# Designing a nanobody against an archaeal thioredoxin

The target is a thioredoxin from Archaea.

Target sequence: MSLELIDFSATWCGPCRMQKPIIEELKTKYAKVNFRIVDIDESPDMARTYNIHAVPTLVVLKDGKEVSRFVGVSSKEKLETEIGKYL

Starting nanobody, numbered sequentially rather than by an antibody scheme: QLQLVESGGGLVQAGGSMRLSCAASGTISNYLMGWHRQAPGKQRELVARIFDGGSYYDDSVKGRFTISRDNTKNTVYLQMNSLKVEDTAVYYCAAHEVDPDTGAISKDPYWGQGTQVTVSS

Predicted complex (target, then binder):
């Protein structure tokens, strides 16, 4: 049983830099959740697999299956509410 | 569908200057506009990008090239000064759509056809 949140990002993406500190804070609070930041230019196969069309895009996986996604910068509170549904 | 047409390329001597233009078929105000270049036998590389007054430059061109845009003319410019032989390439205009509600930036840009810049010694 696993819960994962993937932040799809790019080095040329200004809003992605706003998202990163939020992800880092959540990592310290939720040890049971696997948080990943994935660069779409370094991992194009992952971006294709999850049909990423814009950055940042955050994808929540429960037991390897996508259960929700967020396009654009997402607040800590919004992400906490969503991951809490599956804890 | 946004269409992009580059112009202003040609032959120039090293140390010279040249200005490229990229005319868009529609409004560019919600786009991250950029210039890329591709030298013979090399991969296309980012040169400069501009959105909402902010700009980025590759280290190889910083201080020599300036990107700017005129939203009323739907045109983006690349002013190239102190040109070097290694700046020889086909220059392409690119436009990434920015979602005005979410701020998310599209992964795949629209591309122009390219304009050749040749810098001779």
């Amino acid at each position: 049983m696993s819960l994962e949140l993937i932040d799809f990002s790019a080095t040329w993406c200004g809003p992605c830099r706003m998202q990163k500190p939020i992800i880092e804070e959540l990592k310290t609070k939720y040890a049971k959740v696997n948080f990943r930041i994935v660069d779409i230019d370094e991992s194009p196969d992952m971006a294709r697999t999850y049909n990423i069309h814009a950055v940042p895009t955050l994808v929540v996986l429960k037991d390897g299956k996508e259960v929700s996604r967020f396009v654009g910068v997402s607040s800590k509170e919004k992400l906490e509410t969503e991951i809490g549904k599956y804890l | 569908q946004l269409q992009l047409v580059e112009s202003g390329g040609g032959l120039v001597q090293a140390g010279g200057s040249m200005r490229l233009s990229c005319a868009a078929s529609g409004t560019i105000s919600n786009y991250l506009m950029g210039w890329h270049r591709q030298a013979p036998g090399k991969q296309r590389e980012l040169v400069a990008r501009i959105f909402d007054g902010g700009s980025y430059y590759d280290d190889s061109v910083k201080g020599r090239f300036t990107i700017s845009r005129d939203n009323t003319k739907n045109t983006v410019y690349l002013q190239m000064n102190s040109l070097k032989v290694e700046d020889t390439a086909v220059y392409y205009c690119a436009a990434h759509e920015v979602d005005p509600d979410t701020g998310a930036i599209s992964k795949d840009p629209y591309w122009g056809q390219g304009t050749q810049v040749t810098v001779s010694s």

Every structure and binding outcome here is a computer prediction, not a measurement.

## CDR3 and its neighbouring loops

Variant 1. The starting nanobody, the first baseline, cannot be placed reliably on the target, so its contacts are unknown. What happens with R49L in CDR2 and A104M in CDR3?

Prediction: Computed binding goes down. Two more hydrophobic side chains leave the placement just as uncertain. Mutations are carried forward only when they improve on the baseline, so both are dropped.

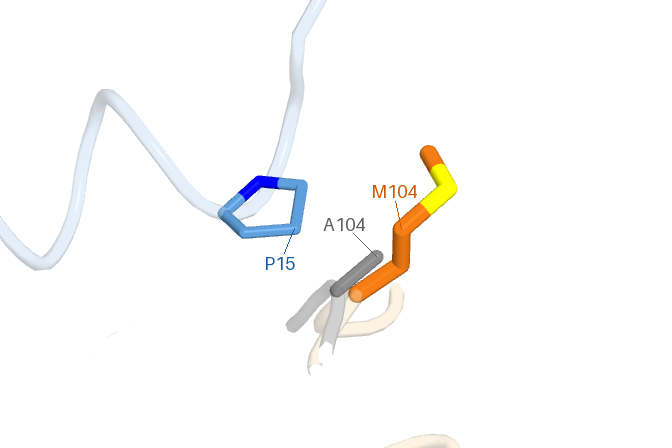
A104M near target Pro15, with the old binder laid onto the new pose; the old side chain is gray, the new one orange and the target's residues blue. The close-ups each come from a single predicted structure, whose polar contacts are dashed; a bond that most other predictions lack is treated as absent in the text.

Variant 2. How does the baseline respond to two conservative CDR3 mutations, I105L and S106N?

Prediction: The predicted effect is roughly neutral, and neither is kept. This variant does settle into a pose. Its Leu105 rests against the target's Trp12, Cys13 and Pro15 and forms a backbone-to-backbone hydrogen bond with target Val55, while its Asn106 only grazes target Trp12, His53 and Ala54. Position 105 appears to face a nonpolar patch that can take an aliphatic side chain.

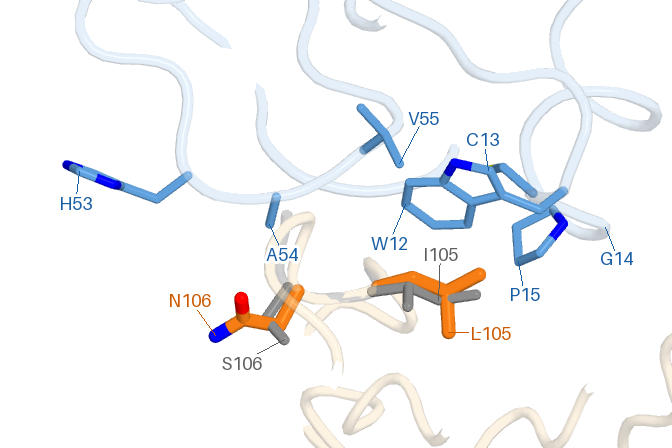
I105L and S106N, with target residues including Trp12, Cys13, Pro15, His53 and Val55.

Variant 3. What if CDR3 receives two large aromatic rings, through H96F and I105Y?

Prediction: The predicted effect is negative, and no dependable pose emerges. Tyrosine may be too bulky for the spot that accepts leucine, although Phe96 could equally be responsible.

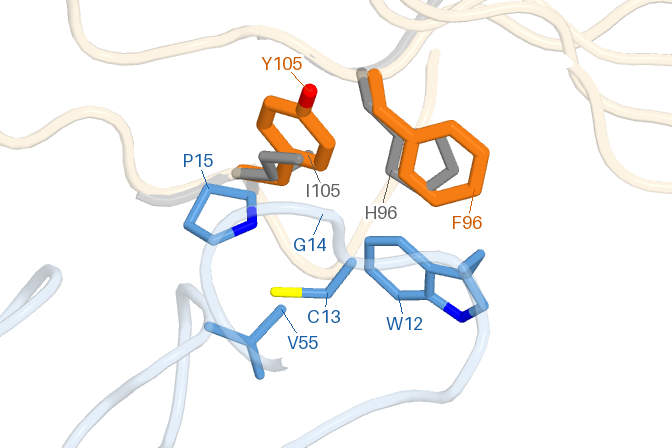
I105Y and H96F, with target Trp12, Cys13, Gly14, Pro15 and Val55.

Variant 4. I105K and S106K put two lysines side by side in CDR3. Which way does computed binding move?

Prediction: It goes down, with the placement unresolved. If position 105 faces the nonpolar patch seen in variant 2, a lysine there would shed water without finding a charged partner.

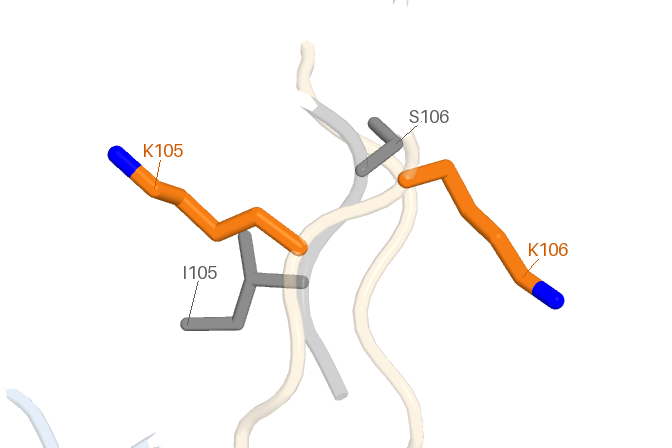
I105K and S106K, with the old binder laid onto the new pose and no target residue near enough to draw.

Variant 5. L32F adds a ring to CDR1, and I105R adds a positive charge to CDR3. What follows?

Prediction: This pair has a negative predicted effect. There are no trustworthy contacts to inspect, but arginine at 105 may pay the same price for burying a charge as lysine.

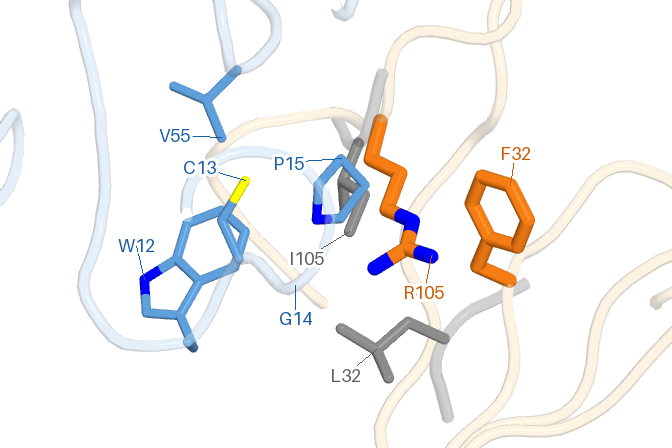
I105R and L32F, with target Trp12, Cys13, Gly14, Pro15 and Val55.

Variant 6. What comes of placing two aliphatic side chains in CDR3, with H96V and G103L?

Prediction: Computed binding falls below the baseline. The nanobody still has no well-defined position, and the loss cannot be assigned to either mutation alone.

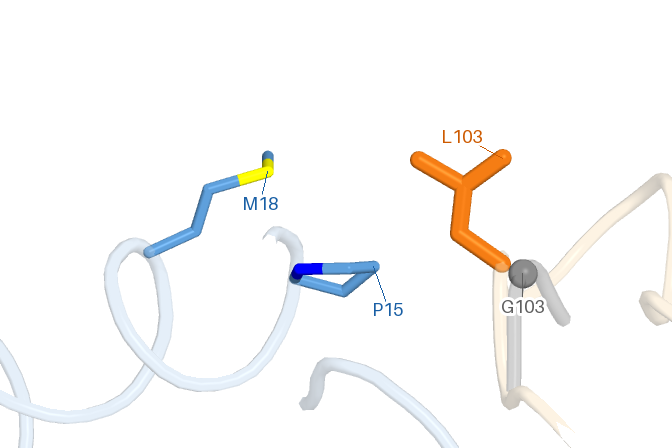
G103L beside target Pro15 and Met18.

Variant 7. H96Y enlarges a ring, while S106T adds a methyl group and keeps the hydroxyl. How does this pair fare?

Prediction: Its predicted effect is negative. Both side chains can still form hydrogen bonds, but the pose is too uncertain to explain the result.

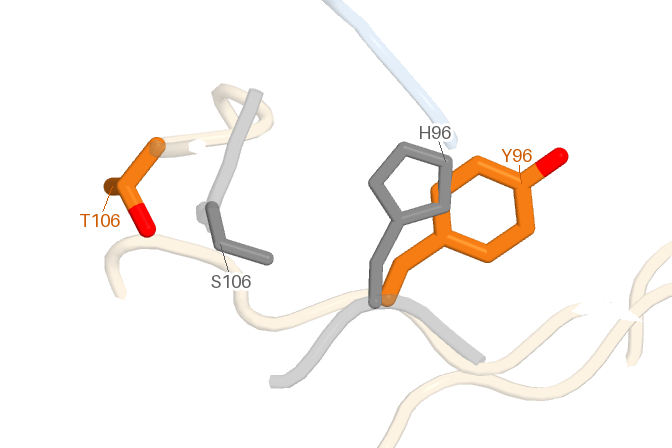
S106T and H96Y, with the old binder laid onto the new pose and no target residue within drawing range.

Variant 8. R49V removes a positive charge from CDR2, and A104K adds one to CDR3. What does the exchange do?

Prediction: It sends computed binding down. Net charge is unchanged, so the location of the charge or the shape of the side chains probably matters, though no reliable contacts show how.

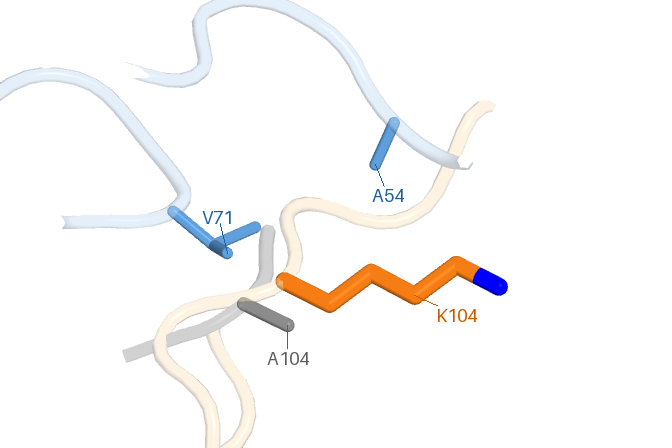
A104K near target Ala54 and Val71, with the old binder laid onto the new pose.

Variant 9. Suppose CDR3 gains a ring through A104Y and loses a long side chain through K107G. What is the effect?

Prediction: The predicted effect is negative, and the placement stays in doubt. Glycine may loosen the loop, or tyrosine may need more room than position 104 offers.

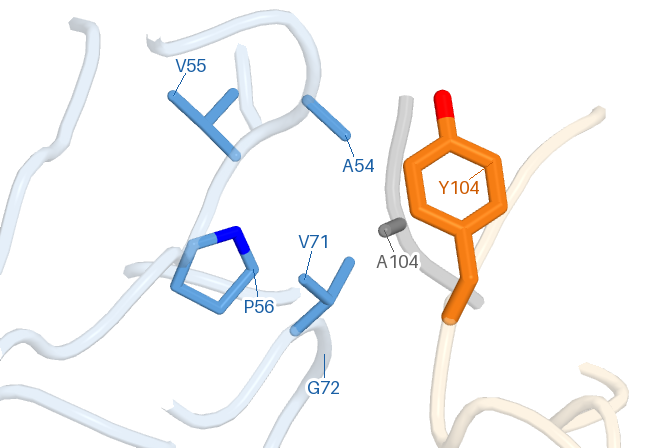
A104Y, with target Ala54, Val55, Pro56, Val71 and Gly72.

Variant 10. What about a short polar residue in CDR2, R49T, together with a branched nonpolar one in CDR3, A104L?

Prediction: Computed binding goes down, without a convincing pose. Methionine, lysine, tyrosine and leucine at 104 have now each accompanied a loss. That suggests a preference for a small residue, although each comes with a second mutation.

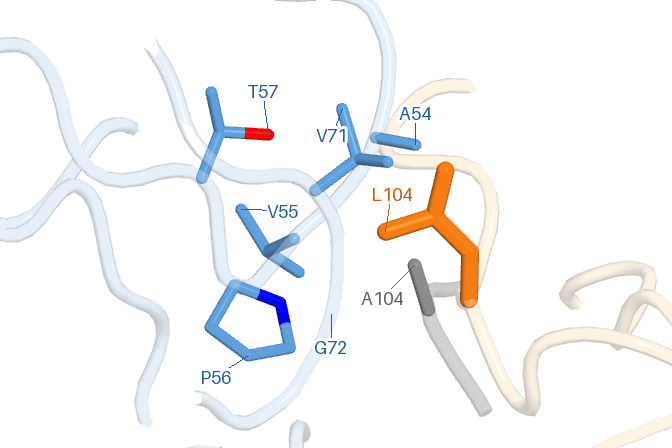
A104L, with target Ala54, Val55, Pro56, Thr57, Val71 and Gly72.

Variant 11. H96F is now paired with I105V, which shortens the isoleucine by one carbon. How does that compare with the baseline?

Prediction: The predicted effect is negative, with no firm placement. Phe96 is shared with variant 3 and may be the liability, but valine might also fill the space at 105 less well.

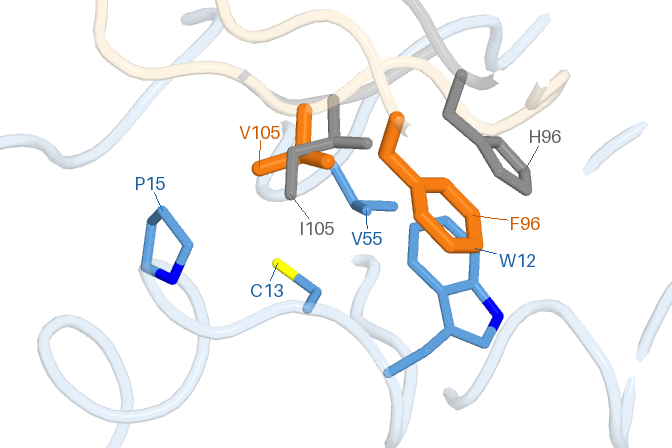
I105V and H96F, with target Trp12, Cys13, Pro15 and Val55.

Variant 12. G103D and I105R bring opposite charges into CDR3. Where does computed binding go?

Prediction: Down, and the pose remains unsettled. Every variant with a charge at 105 has lost ground, which is consistent with a nonpolar target surface opposite that position.

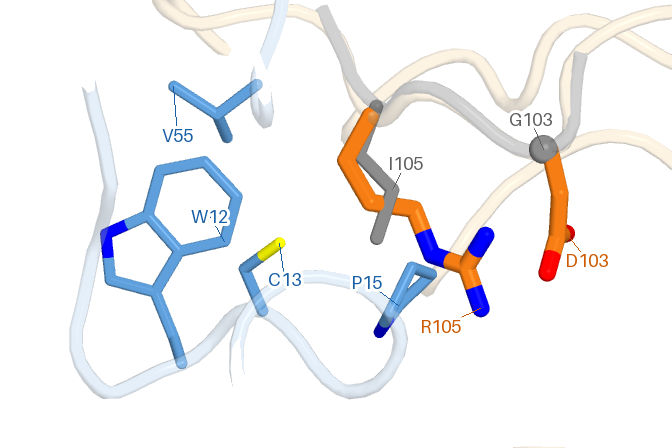
I105R and G103D, with target Trp12, Cys13, Pro15 and Val55.

Variant 13. What do large aromatics in both CDR2 and CDR3, R49W and A104Y, produce?

Prediction: They produce a negative predicted effect, so the starting sequence remains the baseline. Crowding at 104 is again plausible, but there is no dependable pose to confirm it.

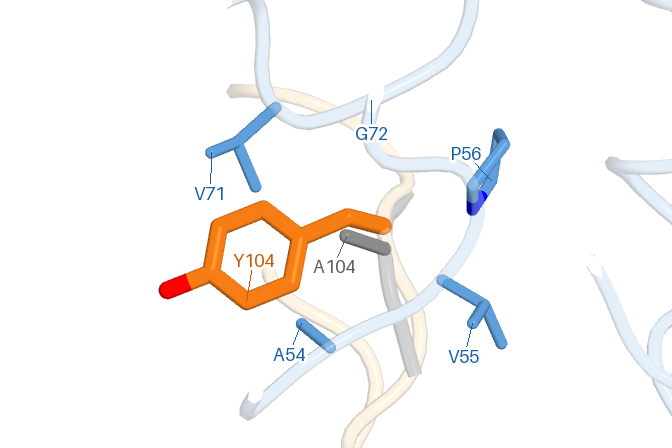
A104Y beside target Ala54, Val55, Pro56, Val71 and Gly72.

## The CDR2 glycines

Variant 14. G53T and G54E give side chains to two adjacent CDR2 glycines, whose contacts in the baseline are unknown. What is the result?

Prediction: Computed binding goes up, and both mutations enter the baseline. The nanobody now has a defined pose, in which its Glu54 forms a salt bridge with Arg17 on a target helix. Its Thr53 makes no lasting contact with the target. The charge pair is the likeliest explanation, since it could help fix the nanobody's orientation. Replacing two flexible glycines may also stiffen the loop, so a contribution from Thr53 cannot be excluded.

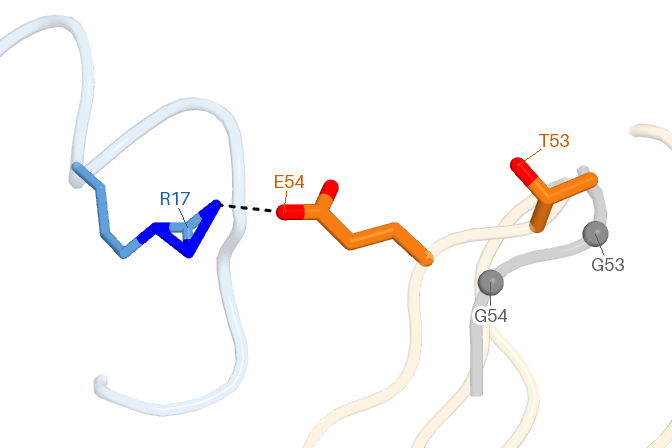
G54E and G53T, with target Arg17.

## CDR3 from position 103 to 108

Variant 15. In the new baseline, Gly103 only brushes the target's Pro15. Nanobody Lys107 lies against target Ile40, Ile52 and His53, and its backbone hydrogen-bonds to that of His53. What do G103L and K107L do?

Prediction: The predicted effect is strongly positive, and both are carried forward. Leu103 sits against the target's Pro15, Met18 and Val73. Leu107 keeps the lysine's contacts and backbone bond, and also reaches target Trp12, Ala54 and Val55.

The interface adjusts elsewhere too. Nanobody Thr102 gains a backbone-to-backbone hydrogen bond with target Val73, and nanobody Leu32 and Tyr56 meet target Trp12 as His96 of CDR3 loses touch with it.

The leucines probably help by covering two largely nonpolar patches, though their shares cannot be separated. G103L also appears in variant 6, where computed binding drops, so its value may depend on the mutations around it.

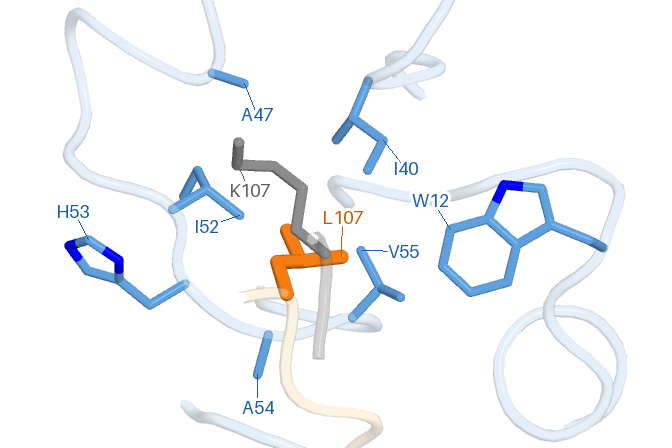
K107L among target Trp12, Ile40, Ala47, Ile52, His53, Ala54 and Val55.

Variant 16. The baseline's Leu103 touches target Pro15, Met18 and Val73, and its Asp108 hydrogen-bonds to target His53. What happens with L103F and D108G?

Prediction: Computed binding goes down sharply, and the baseline stands. Phe103 touches the same target residues as the leucine, while Gly108 loses the hydrogen bond and has no stable target contact. The rigid ring may fit the patch less well, and glycine may loosen the backbone next to the nanobody's Leu107. The missing bond is the most visible change, but that does not make it the cause.

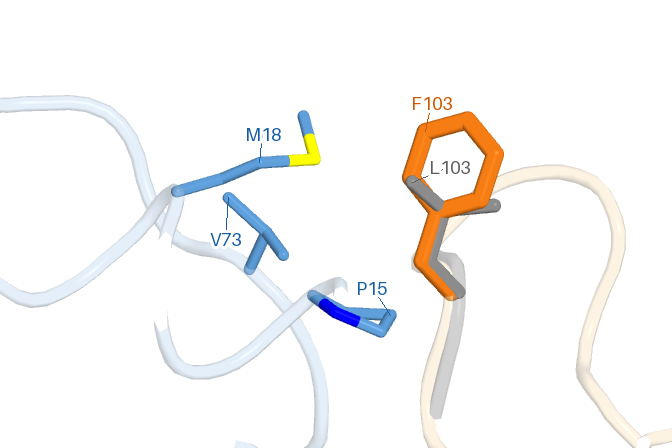
L103F against target Pro15, Met18 and Val73.

## Around the target's Trp12

Variant 17. Nanobody Leu32 and Arg49 both lean on the target's Trp12. How do L32I and R49F change things?

Prediction: Their predicted effect is negative, and neither is retained. Phe49 still meets the tryptophan, but Ile32 no longer holds a target contact. Every variant that replaces Arg49 has fared worse, whether with an aliphatic, polar or aromatic residue. Arginine's long chain and flat, charged tip may therefore suit the indole ring especially well, although no variant changes it alone.

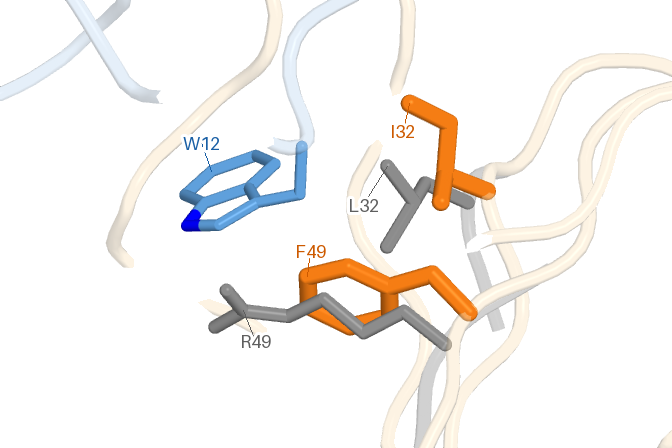
R49F and L32I, with target Trp12.

Variant 18. The baseline's Leu32 rests on target Trp12, whereas its His96 has no persistent contact with the target. What is the effect of L32D and H96L?

Prediction: Computed binding goes up, and both mutations are kept. Leu96 now presses on target Trp12, which Asp32 only skims. Leu46 of the nanobody framework also reaches that tryptophan, and nanobody Tyr56 gains a contact with target Thr11. A better nonpolar enclosure of the ring probably outweighs the reduced contact at 32, though aspartate may contribute in a way the contacts do not show.

The hydrogen bond from nanobody Asp108 to target His53 disappears here too, which suggests that its loss alone does not explain the steep drop in variant 16.

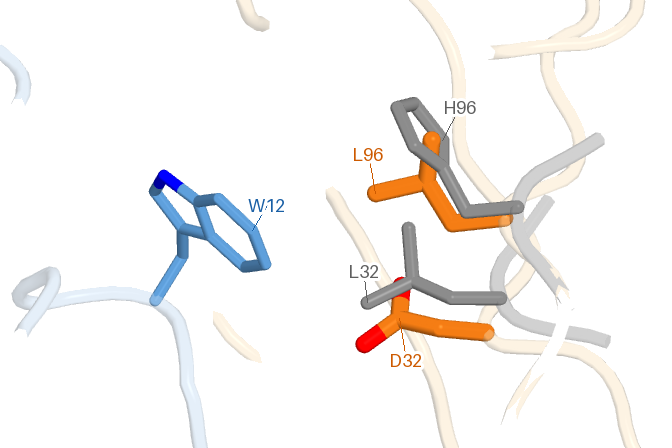
L32D and H96L, with target Trp12.

## The interface as a whole

The best design is variant 18, which carries L32D, G53T, G54E, H96L, G103L and K107L. Its computed binding is far above that of the start, and its interface is modelled with confidence.

Final sequence: QLQLVESGGGLVQAGGSMRLSCAASGTISNYDMGWHRQAPGKQRELVARIFDTESYYDDSVKGRFTISRDNTKNTVYLQMNSLKVEDTAVYYCAALEVDPDTLAISLDPYWGQGTQVTVSS

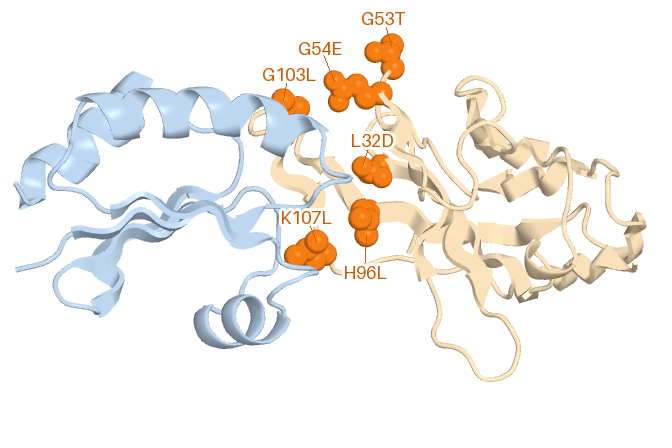
The whole final complex, with the target in pale blue, the nanobody in pale orange and the side chains that differ from the start as orange spheres.

The predictions favor a CDR3 that lays aliphatic side chains across the target's nonpolar surface. Leu103 covers target Pro15, Met18 and Val73, Ile105 covers target Trp12, Cys13 and Pro15, and Leu107 spans target Trp12, Ile40 and the loop from Ile52 to Val55. Between them, a small Ala104 fits against target Val71. Backbone hydrogen bonds align this stretch, joining nanobody positions 102, 105 and 107 to target Val73, Val55 and His53, respectively.

They also favor surrounding the target's Trp12, here with the nanobody's Leu46, Arg49, Tyr56 and Leu96, and offering target Arg17 an acidic partner at nanobody position 54.

They disfavor variants with a positive charge or an aromatic ring at 105, a larger residue at 104, phenylalanine or tyrosine at 96, a replacement for Arg49, or glycine at 107. Phenylalanine at 103 combined with glycine at 108 is especially costly. Because every variant makes two mutations, and many lack a reliable pose, these preferences at single positions remain inferences.